The target is a bacterial YlxR domain-containing protein: MALPNWYRRCIGCGEGRDKRKMLRIVKNKGQAPELDLQQKKPGRGAYVCPNSQCVMLARKKRGLERSFRCSVDDQIYEKLIQQVSAVENRKS

The starting binder is a nanobody (VHH), numbered sequentially along its chain: QVQLQESGGGLVQAGGSLRLSCAASGRTFSIYNVGWFRQAPGKEREFVAAILYINDYTYDADSVKGRFAISRDNAKNTVYLQMNSLKPEDTAVYYCAATDNVTITVGPDDYDYWGQGTQVTVSS

This is the structural model for those sequences.
């Protein structure tokens, strides 16, 4: 049975889930990777769970670099960490 | 599970303003995208506005852009819809809804939790 179009694996933890439950980072030729909140932007996508553990694992494993097959400035990982940490701090 | 309750509906003259509230119980709004939908008699439920939990990004339907504003107060576990420059066409039952999708979500089928609705009536 083919995997559904909505199925993706997290580049941090490797677990598969509905892509709408994950942050999408998109890469286009000649452009820096960027967060795609609508998940509609054309280009190569990579997905990560919206928590600090998965984002930090992705950074450690160079998950974006492997997905995009190019060097990736650490700036995008730092932005992702800041975003998920802000949400986690609001839970308490 | 989160339980949602709308308030703030009522009768208002065209050009007026109302502020709707959506209060949550059971769980906090901090882990949900929250949307407002509306349904006029004989019509399908339509998307009005939503606010994302990840960074408080807001997204409005074109029909209300510039007139309605969604906001969130996490300390009060409440989402607001400020409605300005109201028109008779805005007359509907307004519902708040919540989803744990991370993405911007405009389809009502993608929202898991719904309030009971609050009536807004805009007279000429």
């Amino acid at each position: 049975m083919a995997l559904p179009n909505w199925y993706r694996r997290c580049i941090g933890c490797g677990e598969g889930r509905d892509k709408r439950k994950m942050l999408r980072i998109v890469k286009n030729k000649g452009q820096a990777p960027e967060l795609d909140l609508q998940q509609k932007k054309p280009g190569r996508g990579a997905y990560v769970c919206p928590n600090s553990q998965c984002v930090m694992l992705a950074r450690k494993k160079r998950g974006l670099e492997r997905s995009f097959r190019c060097s990736v400035d650490d700036q995008i990982y730092e932005k992702l960490i800041q975003q998920v940490s802000a949400v986690e701090n609001r839970k308490s | 599970q989160v339980q949602l309750q709308e308030s703030g509906g009522g009768l208002v003259q065209a050009g007026g303003s109302l502020r709707l509230s959506c209060a949550a119980s059971g769980r906090t709004f901090s882990i949900y995208n929250v949307g407002w939908f509306r349904q006029a008699p004989g019509k399908e439920r339509e998307f009005v506005a939503a606010i994302l939990y990840i960074n408080d990004y807001t997204y409005d339907a074109d029909s209300v852009k510039g007139r309605f504003a969604i906001s969130r107060d996490n300390a009060k576990n409440t989402v607001y819809l400020q409605m300005n420059s109201l028109k008779p066409e805005d007359t509907a039952v307004y519902y708040c809804a919540a989803t744990d999708n991370v993405t911007i979500t405009v389809g009502p089928d993608d929202y898991d939790y719904w309030g009971q609705g609050t009536q807004v009536t805009v007279s000429s």

All structures and binding outcomes here are model predictions, and experiments might show something different.

What happens when the binder takes Ile54→Val in CDR2 and Asn101→Asp in CDR3?

The variant scores far below the start, which remains the working design. Ile54 rests against target Val84 and Val87, while Asn101 lies against target Arg20 and hydrogen-bonds to Lys21. The variant has no reliable predicted placement, so its contacts are unknown. Valine may reach the hydrophobic patch less well, and aspartate may be costly to bury beside the binder's own Asp100, even with positive target residues nearby.

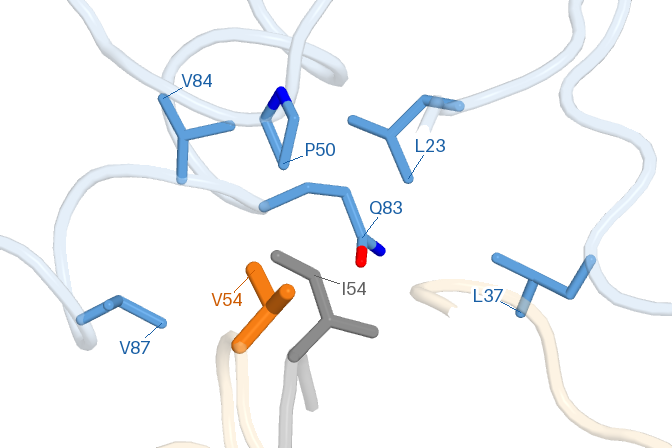
Ile54→Val near target Leu23, Val84 and Val87, with the old side chain gray, the new one orange and target residues blue. In every panel, a dashed line is a polar contact in that particular model; only those that persist from model to model count as bonds in the text.

How does the CDR2 pair Leu52→Trp and Ile54→Arg fare?

It scores far below the working design and is dropped. Leu52 ordinarily meets target Leu37, and Ile54 meets Val84 and Val87, but the variant cannot be placed with confidence. Tryptophan adds considerable bulk and arginine brings charge to a nonpolar surface, so either could spoil the fit.

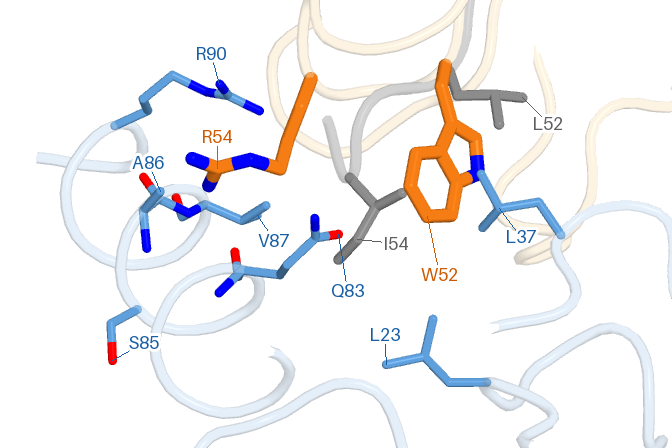
Leu52→Trp and Ile54→Arg, with target Leu23, Leu37 and Val87.

What comes of changing CDR3 with Asp100→Tyr, Val102→Ser and Asp110→Arg?

The result scores far below the working design, which stays. Binder Asp100 and Asp110 form salt bridges with target Lys21 and Arg20 respectively. Val102 makes a backbone-to-backbone hydrogen bond with target Arg20 and nestles among Lys21, Met22, Leu23 and Pro50. No dependable binding arrangement emerges for the variant. Removing both acidic partners and making the valine site polar plausibly undoes an anchor, though the trial cannot apportion the damage.

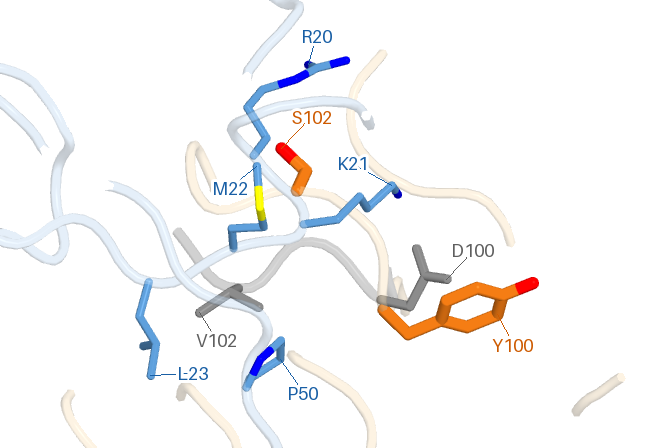
Asp100→Tyr and Val102→Ser, with target Arg20, Lys21, Met22, Leu23 and Pro50.

Where do Ile54→Tyr and Asn55→Lys leave the binder?

They leave it scoring far below the working design, and neither is kept. Ile54 has its contacts with target Val84 and Val87, whereas Asn55 only grazes Leu37 and Gln83. The variant's position on the target is uncertain. A broad aromatic ring may be too much for position 54, but the long, charged lysine next door could also be responsible.

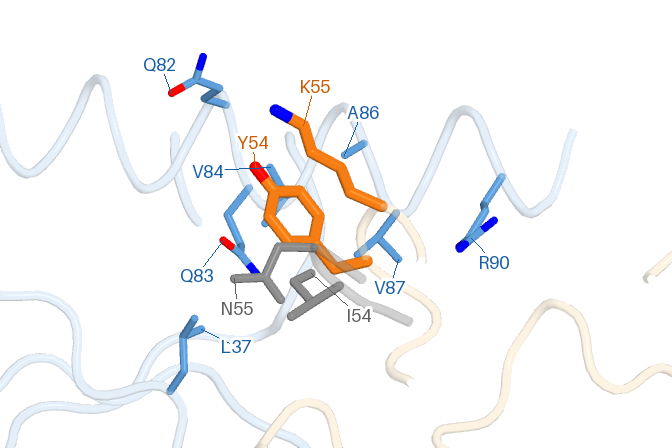
Ile54→Tyr and Asn55→Lys near target Leu37, Gln83, Val84 and Val87.

What is the effect of Thr103→Ile and Val106→Thr in CDR3?

This pair scores above the working design and is carried forward. Thr103 touches only target Gln39, while Ile103 also reaches Arg20 and Leu37. Isoleucine replaces a hydroxyl with more hydrocarbon, which should suit leucine and the nonpolar stem of arginine. Position 106 has no lasting target contact in either form, making Ile103 the likelier contributor, although it is not tested alone. Elsewhere, binder Tyr32 settles against target Pro50 and Val87, and Ile54 loses its contact with Val84.

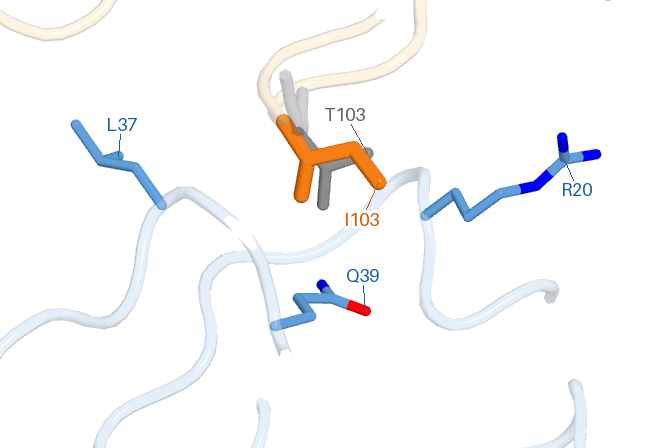
Thr103→Ile beside target Arg20, Leu37 and Gln39.

How does the design respond to Ser30→Gly, Ile54→Leu and Asp100→Leu, one change in each CDR?

It scores far below the working design, so all three are discarded. Beforehand, Ser30 just brushes target Lys91, Ile54 now lies against Leu23, and Asp100 holds its salt bridge with Lys21. The prediction offers no trustworthy placement afterward. Loss of that salt bridge is a reasonable suspect, as in the earlier trial with Tyr100, though glycine may also loosen CDR1.

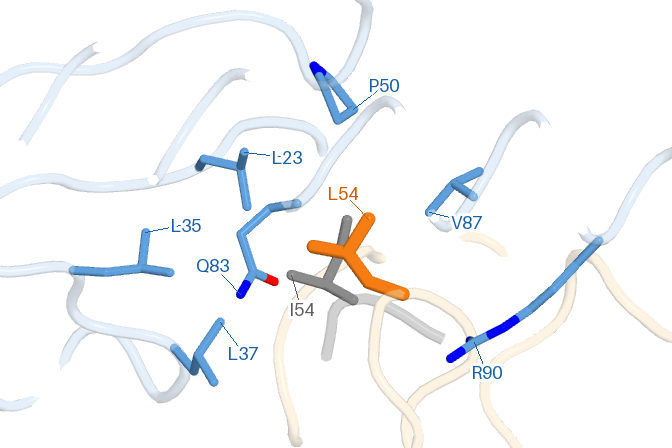
Ile54→Leu among target Leu23, Pro50, Gln83 and Val87.

What if Ile54→Leu comes with Asn33→Leu and Asn101→Leu?

This combination scores above the working design and replaces it. Where Ile54 meets only target Leu23, Leu54 touches Leu23, Pro50, Gln83 and Val87 and makes a backbone hydrogen bond to Gln83. Leucine branches farther from the backbone, which may fit this patch better. Leu101 trades asparagine's hydrogen bond to target Lys21 for packing against Arg20 and Lys21, presumably along their hydrocarbon stems. Position 33 has no consistent target contact before or after.

Binder Tyr57 and Ile103 also gain contact with target Gln38, while Leu52 and Ile103 leave Leu37 and Val102 leaves Leu23. The credit belongs to the three changes together, but the result suggests that Leu54 alone does not explain the preceding trial's loss.

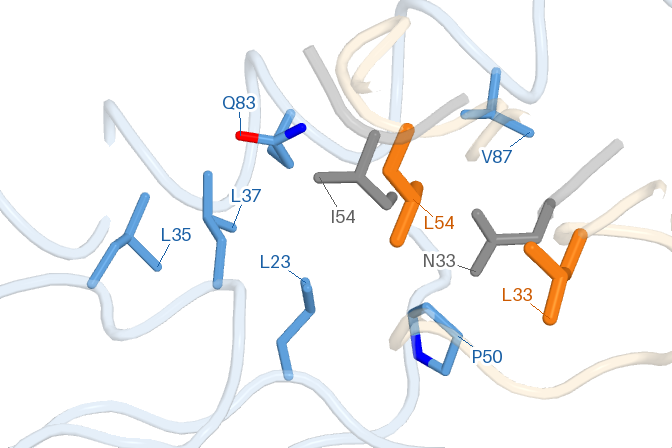
Ile54→Leu and Asn33→Leu, with target Leu23, Pro50, Gln83 and Val87.

What do Asn55→Asp in CDR2 and Thr99→Ser in CDR3 do?

The variant scores about level with the working design and is not adopted. Aspartate is nearly the same shape as asparagine, and both lean on target Leu37. Neither residue at 99 engages the target steadily. The unchanged contacts fit the unchanged outcome.

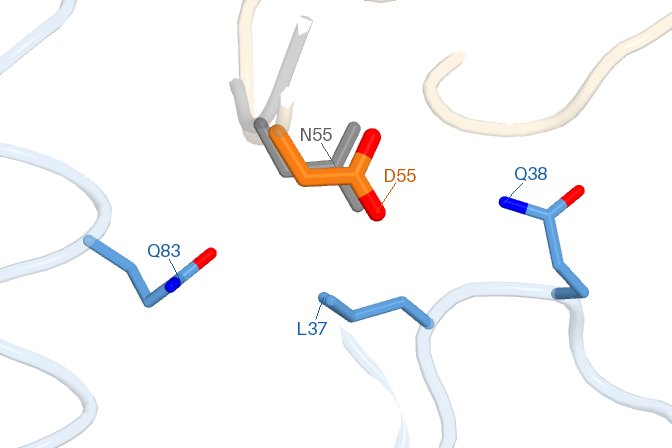
Asn55→Asp near target Leu37, Gln38 and Gln83.

How does Thr99→Ser do when paired with Tyr53→Leu?

The two designs score about the same, and the working design stays. Tyr53 in CDR2 lies against target Arg90, whereas Leu53 only skims Val87 and Arg90. Position 99 still has no steady partner. The aromatic contact therefore seems dispensable in this setting.

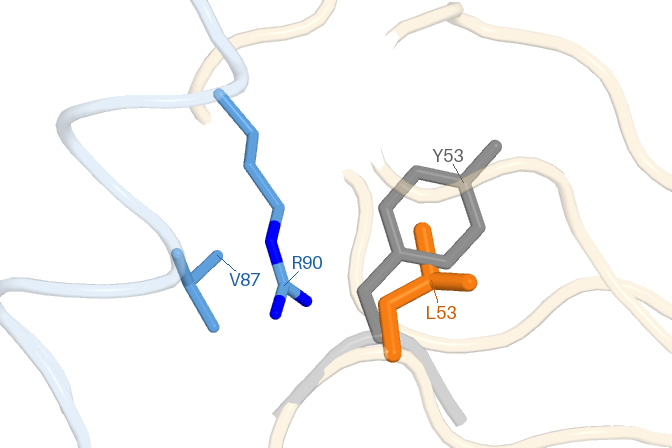
Tyr53→Leu beside target Val87 and Arg90.

What follows from Phe29→Ile, Leu54→Ile and Leu101→Asp?

This variant scores far below the working design and is set aside. The changes affect Phe29, whose backbone hydrogen-bonds to target Arg90; Leu54, with its broad contact around Leu23 and Val87; and Leu101, which lies along Arg20 and Lys21. The new complex is too uncertain to interpret. Both trials containing Asp101 end this way, suggesting that nearby positive charges do not make this a good site for an acid, though neither trial isolates it.

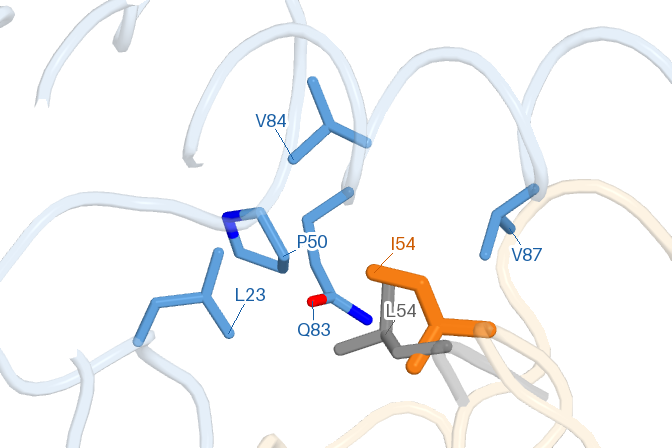
Leu54→Ile with target Leu23, Pro50, Gln83 and Val87.

How do Tyr53→Leu and Asn55→Asp behave together?

They score roughly even with the working design, which is retained. Leu53 again reduces the contact with target Arg90 to a light touch on Val87 and Arg90, and Asp55 keeps the contact with Leu37. Binder framework residue Arg72 now meets Arg90, without evident net benefit. Both CDR2 positions appear to allow some variation.

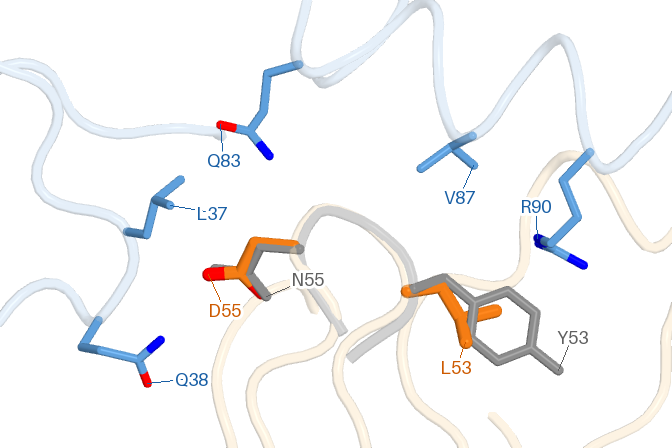
Tyr53→Leu and Asn55→Asp, with target Leu37, Gln38, Val87 and Arg90.

What is the outcome of Asn55→Asp, Tyr57→Lys and Ile103→Tyr?

The trio scores far below the working design and is not kept. Asp55 still touches target Leu37, but Lys57 loses the contact that Tyr57 makes with Gln38. Tyr103 meets the same target residues as Ile103: Arg20, Gln38 and Gln39. Since Asp55 is tolerated in other trials, the missing ring at 57 is a plausible cause, although the bulkier residue at 103 could fit less well despite keeping its neighbors.

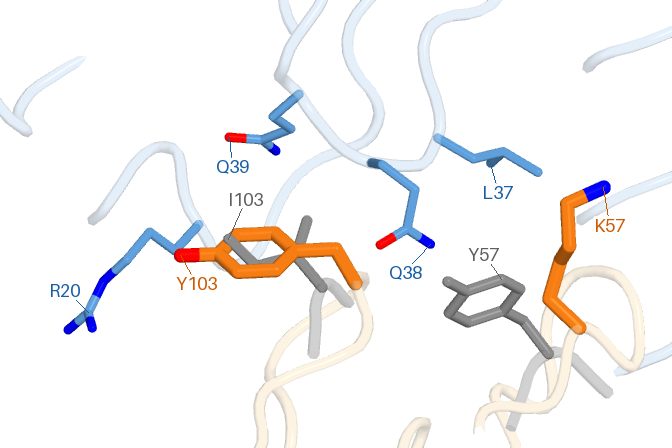
Tyr57→Lys and Ile103→Tyr near target Arg20, Leu37, Gln38 and Gln39.

What happens with Thr28→Arg and Ile31→Asn in CDR1?

The design scores far below the working design, and both changes are dropped. Thr28 and Ile31 each make a backbone hydrogen bond to target Arg90. Both bonds disappear: Arg28 finds no stable partner, and Asn31 touches target Pro50 instead. Binder Tyr32 also comes away from Pro50 and Val87. These side chains may therefore help shape the loop so that its backbone and Tyr32 face the target properly.

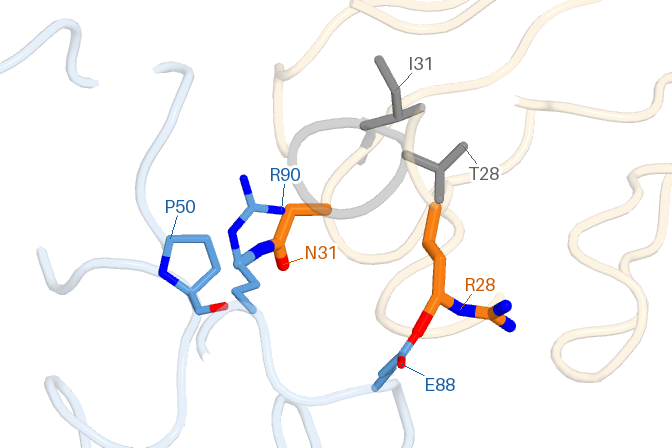
Thr28→Arg and Ile31→Asn, with target Pro50, Glu88 and Arg90.

How does Ile31→Pro with Tyr53→Leu compare?

It scores below the working design, which stands. Pro31 loses the backbone hydrogen bond to target Arg90, Leu53 gives up Arg90 for a glancing contact with Val87, and binder Leu54 parts from target Leu23. Because Leu53 is tolerated in two other pairings, proline is the likelier cause. Its ring restricts the backbone and removes the amide hydrogen, which may disturb CDR1.

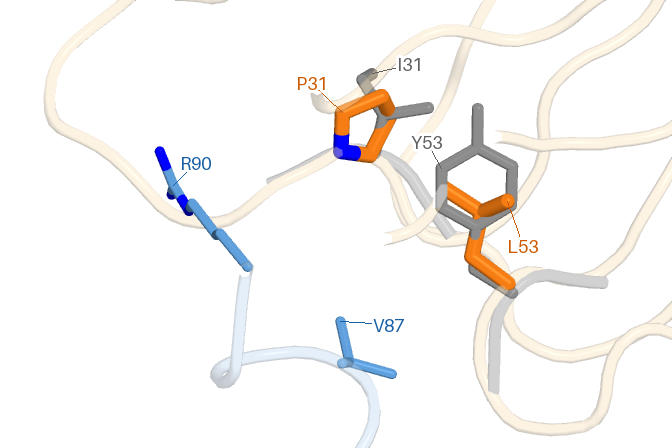
Ile31→Pro and Tyr53→Leu beside target Val87 and Arg90.

Where does the CDR2 combination Leu52→Phe and Tyr57→Asp land?

It scores far below the working design and goes no further. Leu52 has only a faint contact with target Gln38, while Phe52 rests on Leu37, and binder Tyr53 gains a backbone hydrogen bond to Arg90. However, Asp57 has no lasting target contact, and binder Ile103 also loses Gln38. Charges of both signs at 57 now accompany large losses, which points to the value of tyrosine against Gln38, though each comes with other changes.

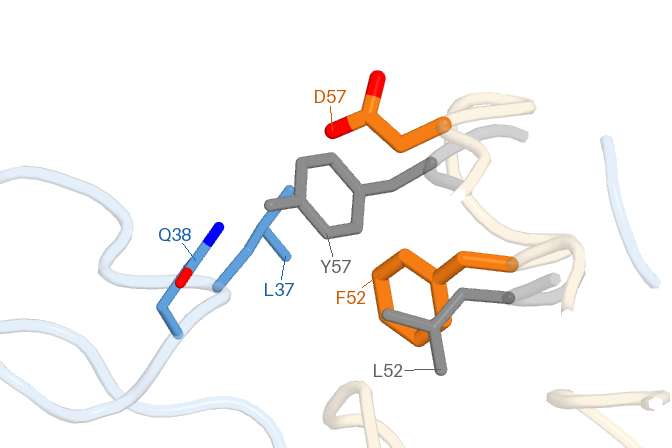
Leu52→Phe and Tyr57→Asp near target Leu37 and Gln38.

What results from Tyr53→Arg and Leu54→Ile?

The variant scores on a par with the working design and is not taken up. Arg53 lies against target Val87 instead of Arg90. Ile54 keeps Val87 but loses Leu23, Pro50 and Gln83, including the hydrogen bond, and the binder shifts on the target. The reduced contacts do not explain the level outcome, but evidently leucine is not the only workable residue at 54.

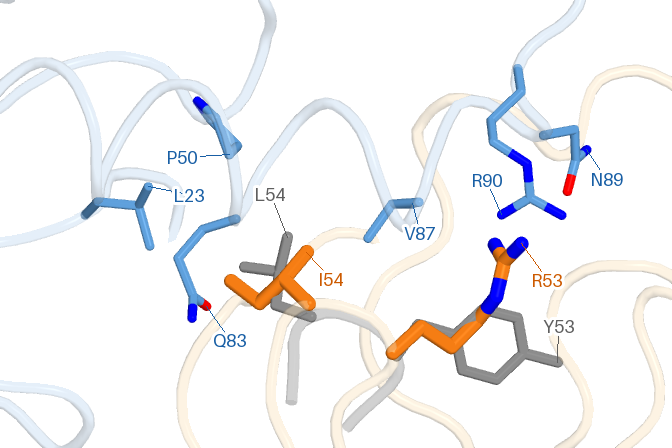
Tyr53→Arg and Leu54→Ile, with target Leu23, Pro50, Gln83, Val87 and Arg90.

How does Asn55→Asp fare alongside Thr105→Ser in CDR3?

This pair scores above the working design, and both changes are kept. Asp55 touches target Leu37 just as asparagine does, and position 105 has no steady target contact either way. The new interaction is elsewhere, a hydrogen bond from binder framework Asn77 to the backbone of target Lys91. Asp55 brings no gain in its earlier pairings, so Ser105 or the combination may act indirectly. The contacts at the changed positions do not account for the improvement.

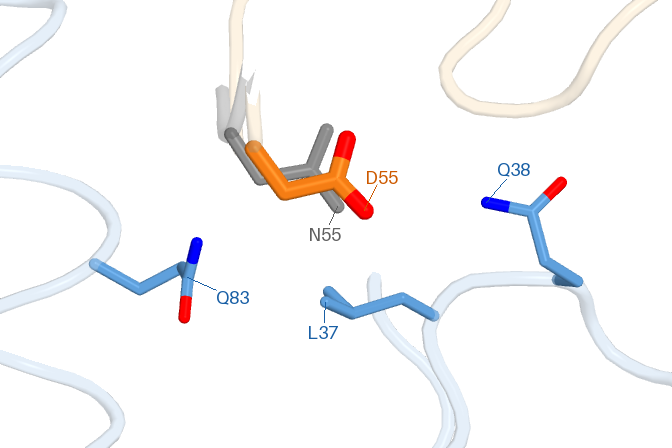
Asn55→Asp beside target Leu37, Gln38 and Gln83.

This working design is the best overall, scoring far above the start with a confidently predicted interface. It carries Asn33→Leu, Ile54→Leu, Asn55→Asp, Asn101→Leu, Thr103→Ile, Thr105→Ser and Val106→Thr.

Its sequence is: QVQLQESGGGLVQAGGSLRLSCAASGRTFSIYLVGWFRQAPGKEREFVAAILYLDDYTYDADSVKGRFAISRDNAKNTVYLQMNSLKPEDTAVYYCAATDLVIISTGPDDYDYWGQGTQVTVSS

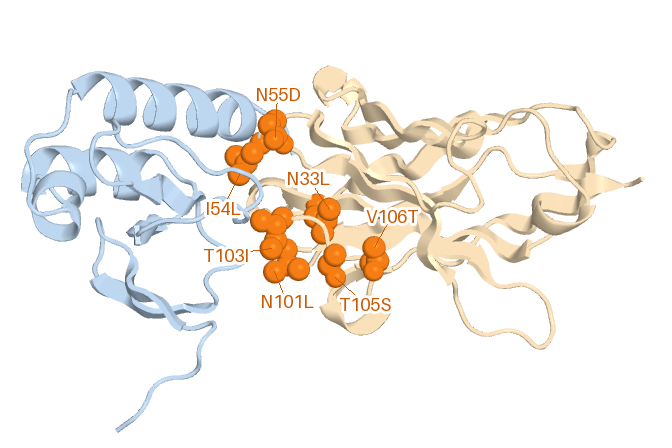
The whole final complex, with the target pale blue, the binder pale orange and side chains that differ from the start as orange spheres.

Against this target, the predictions favor a CDR3 that meets target Arg20 and Lys21 with both charge and hydrocarbon. Binder Asp100 and Asp110 supply the salt bridges, while aliphatic Leu101, Val102 and Ile103 cover those residues and extend to target Met22, Gln38, Gln39 and Pro50. In CDR2, they favor leucine, or in some settings isoleucine, at 54 against the target's Leu23 and Val87 patch, and tyrosine at 57 against Gln38. In CDR1, they favor keeping Thr28, Phe29 and Ile31, whose backbones bond to target Arg90, and Tyr32 against Pro50 and Val87. Binder position 53 is more forgiving, and 55 accepts asparagine or aspartate.

The changes to avoid, all inferred from combined trials, are removing the CDR3 acids, placing aspartate at 101 or serine at 102, putting a smaller, aromatic or charged side chain at 54, introducing charge at 57, and disturbing CDR1 at 28 or 31.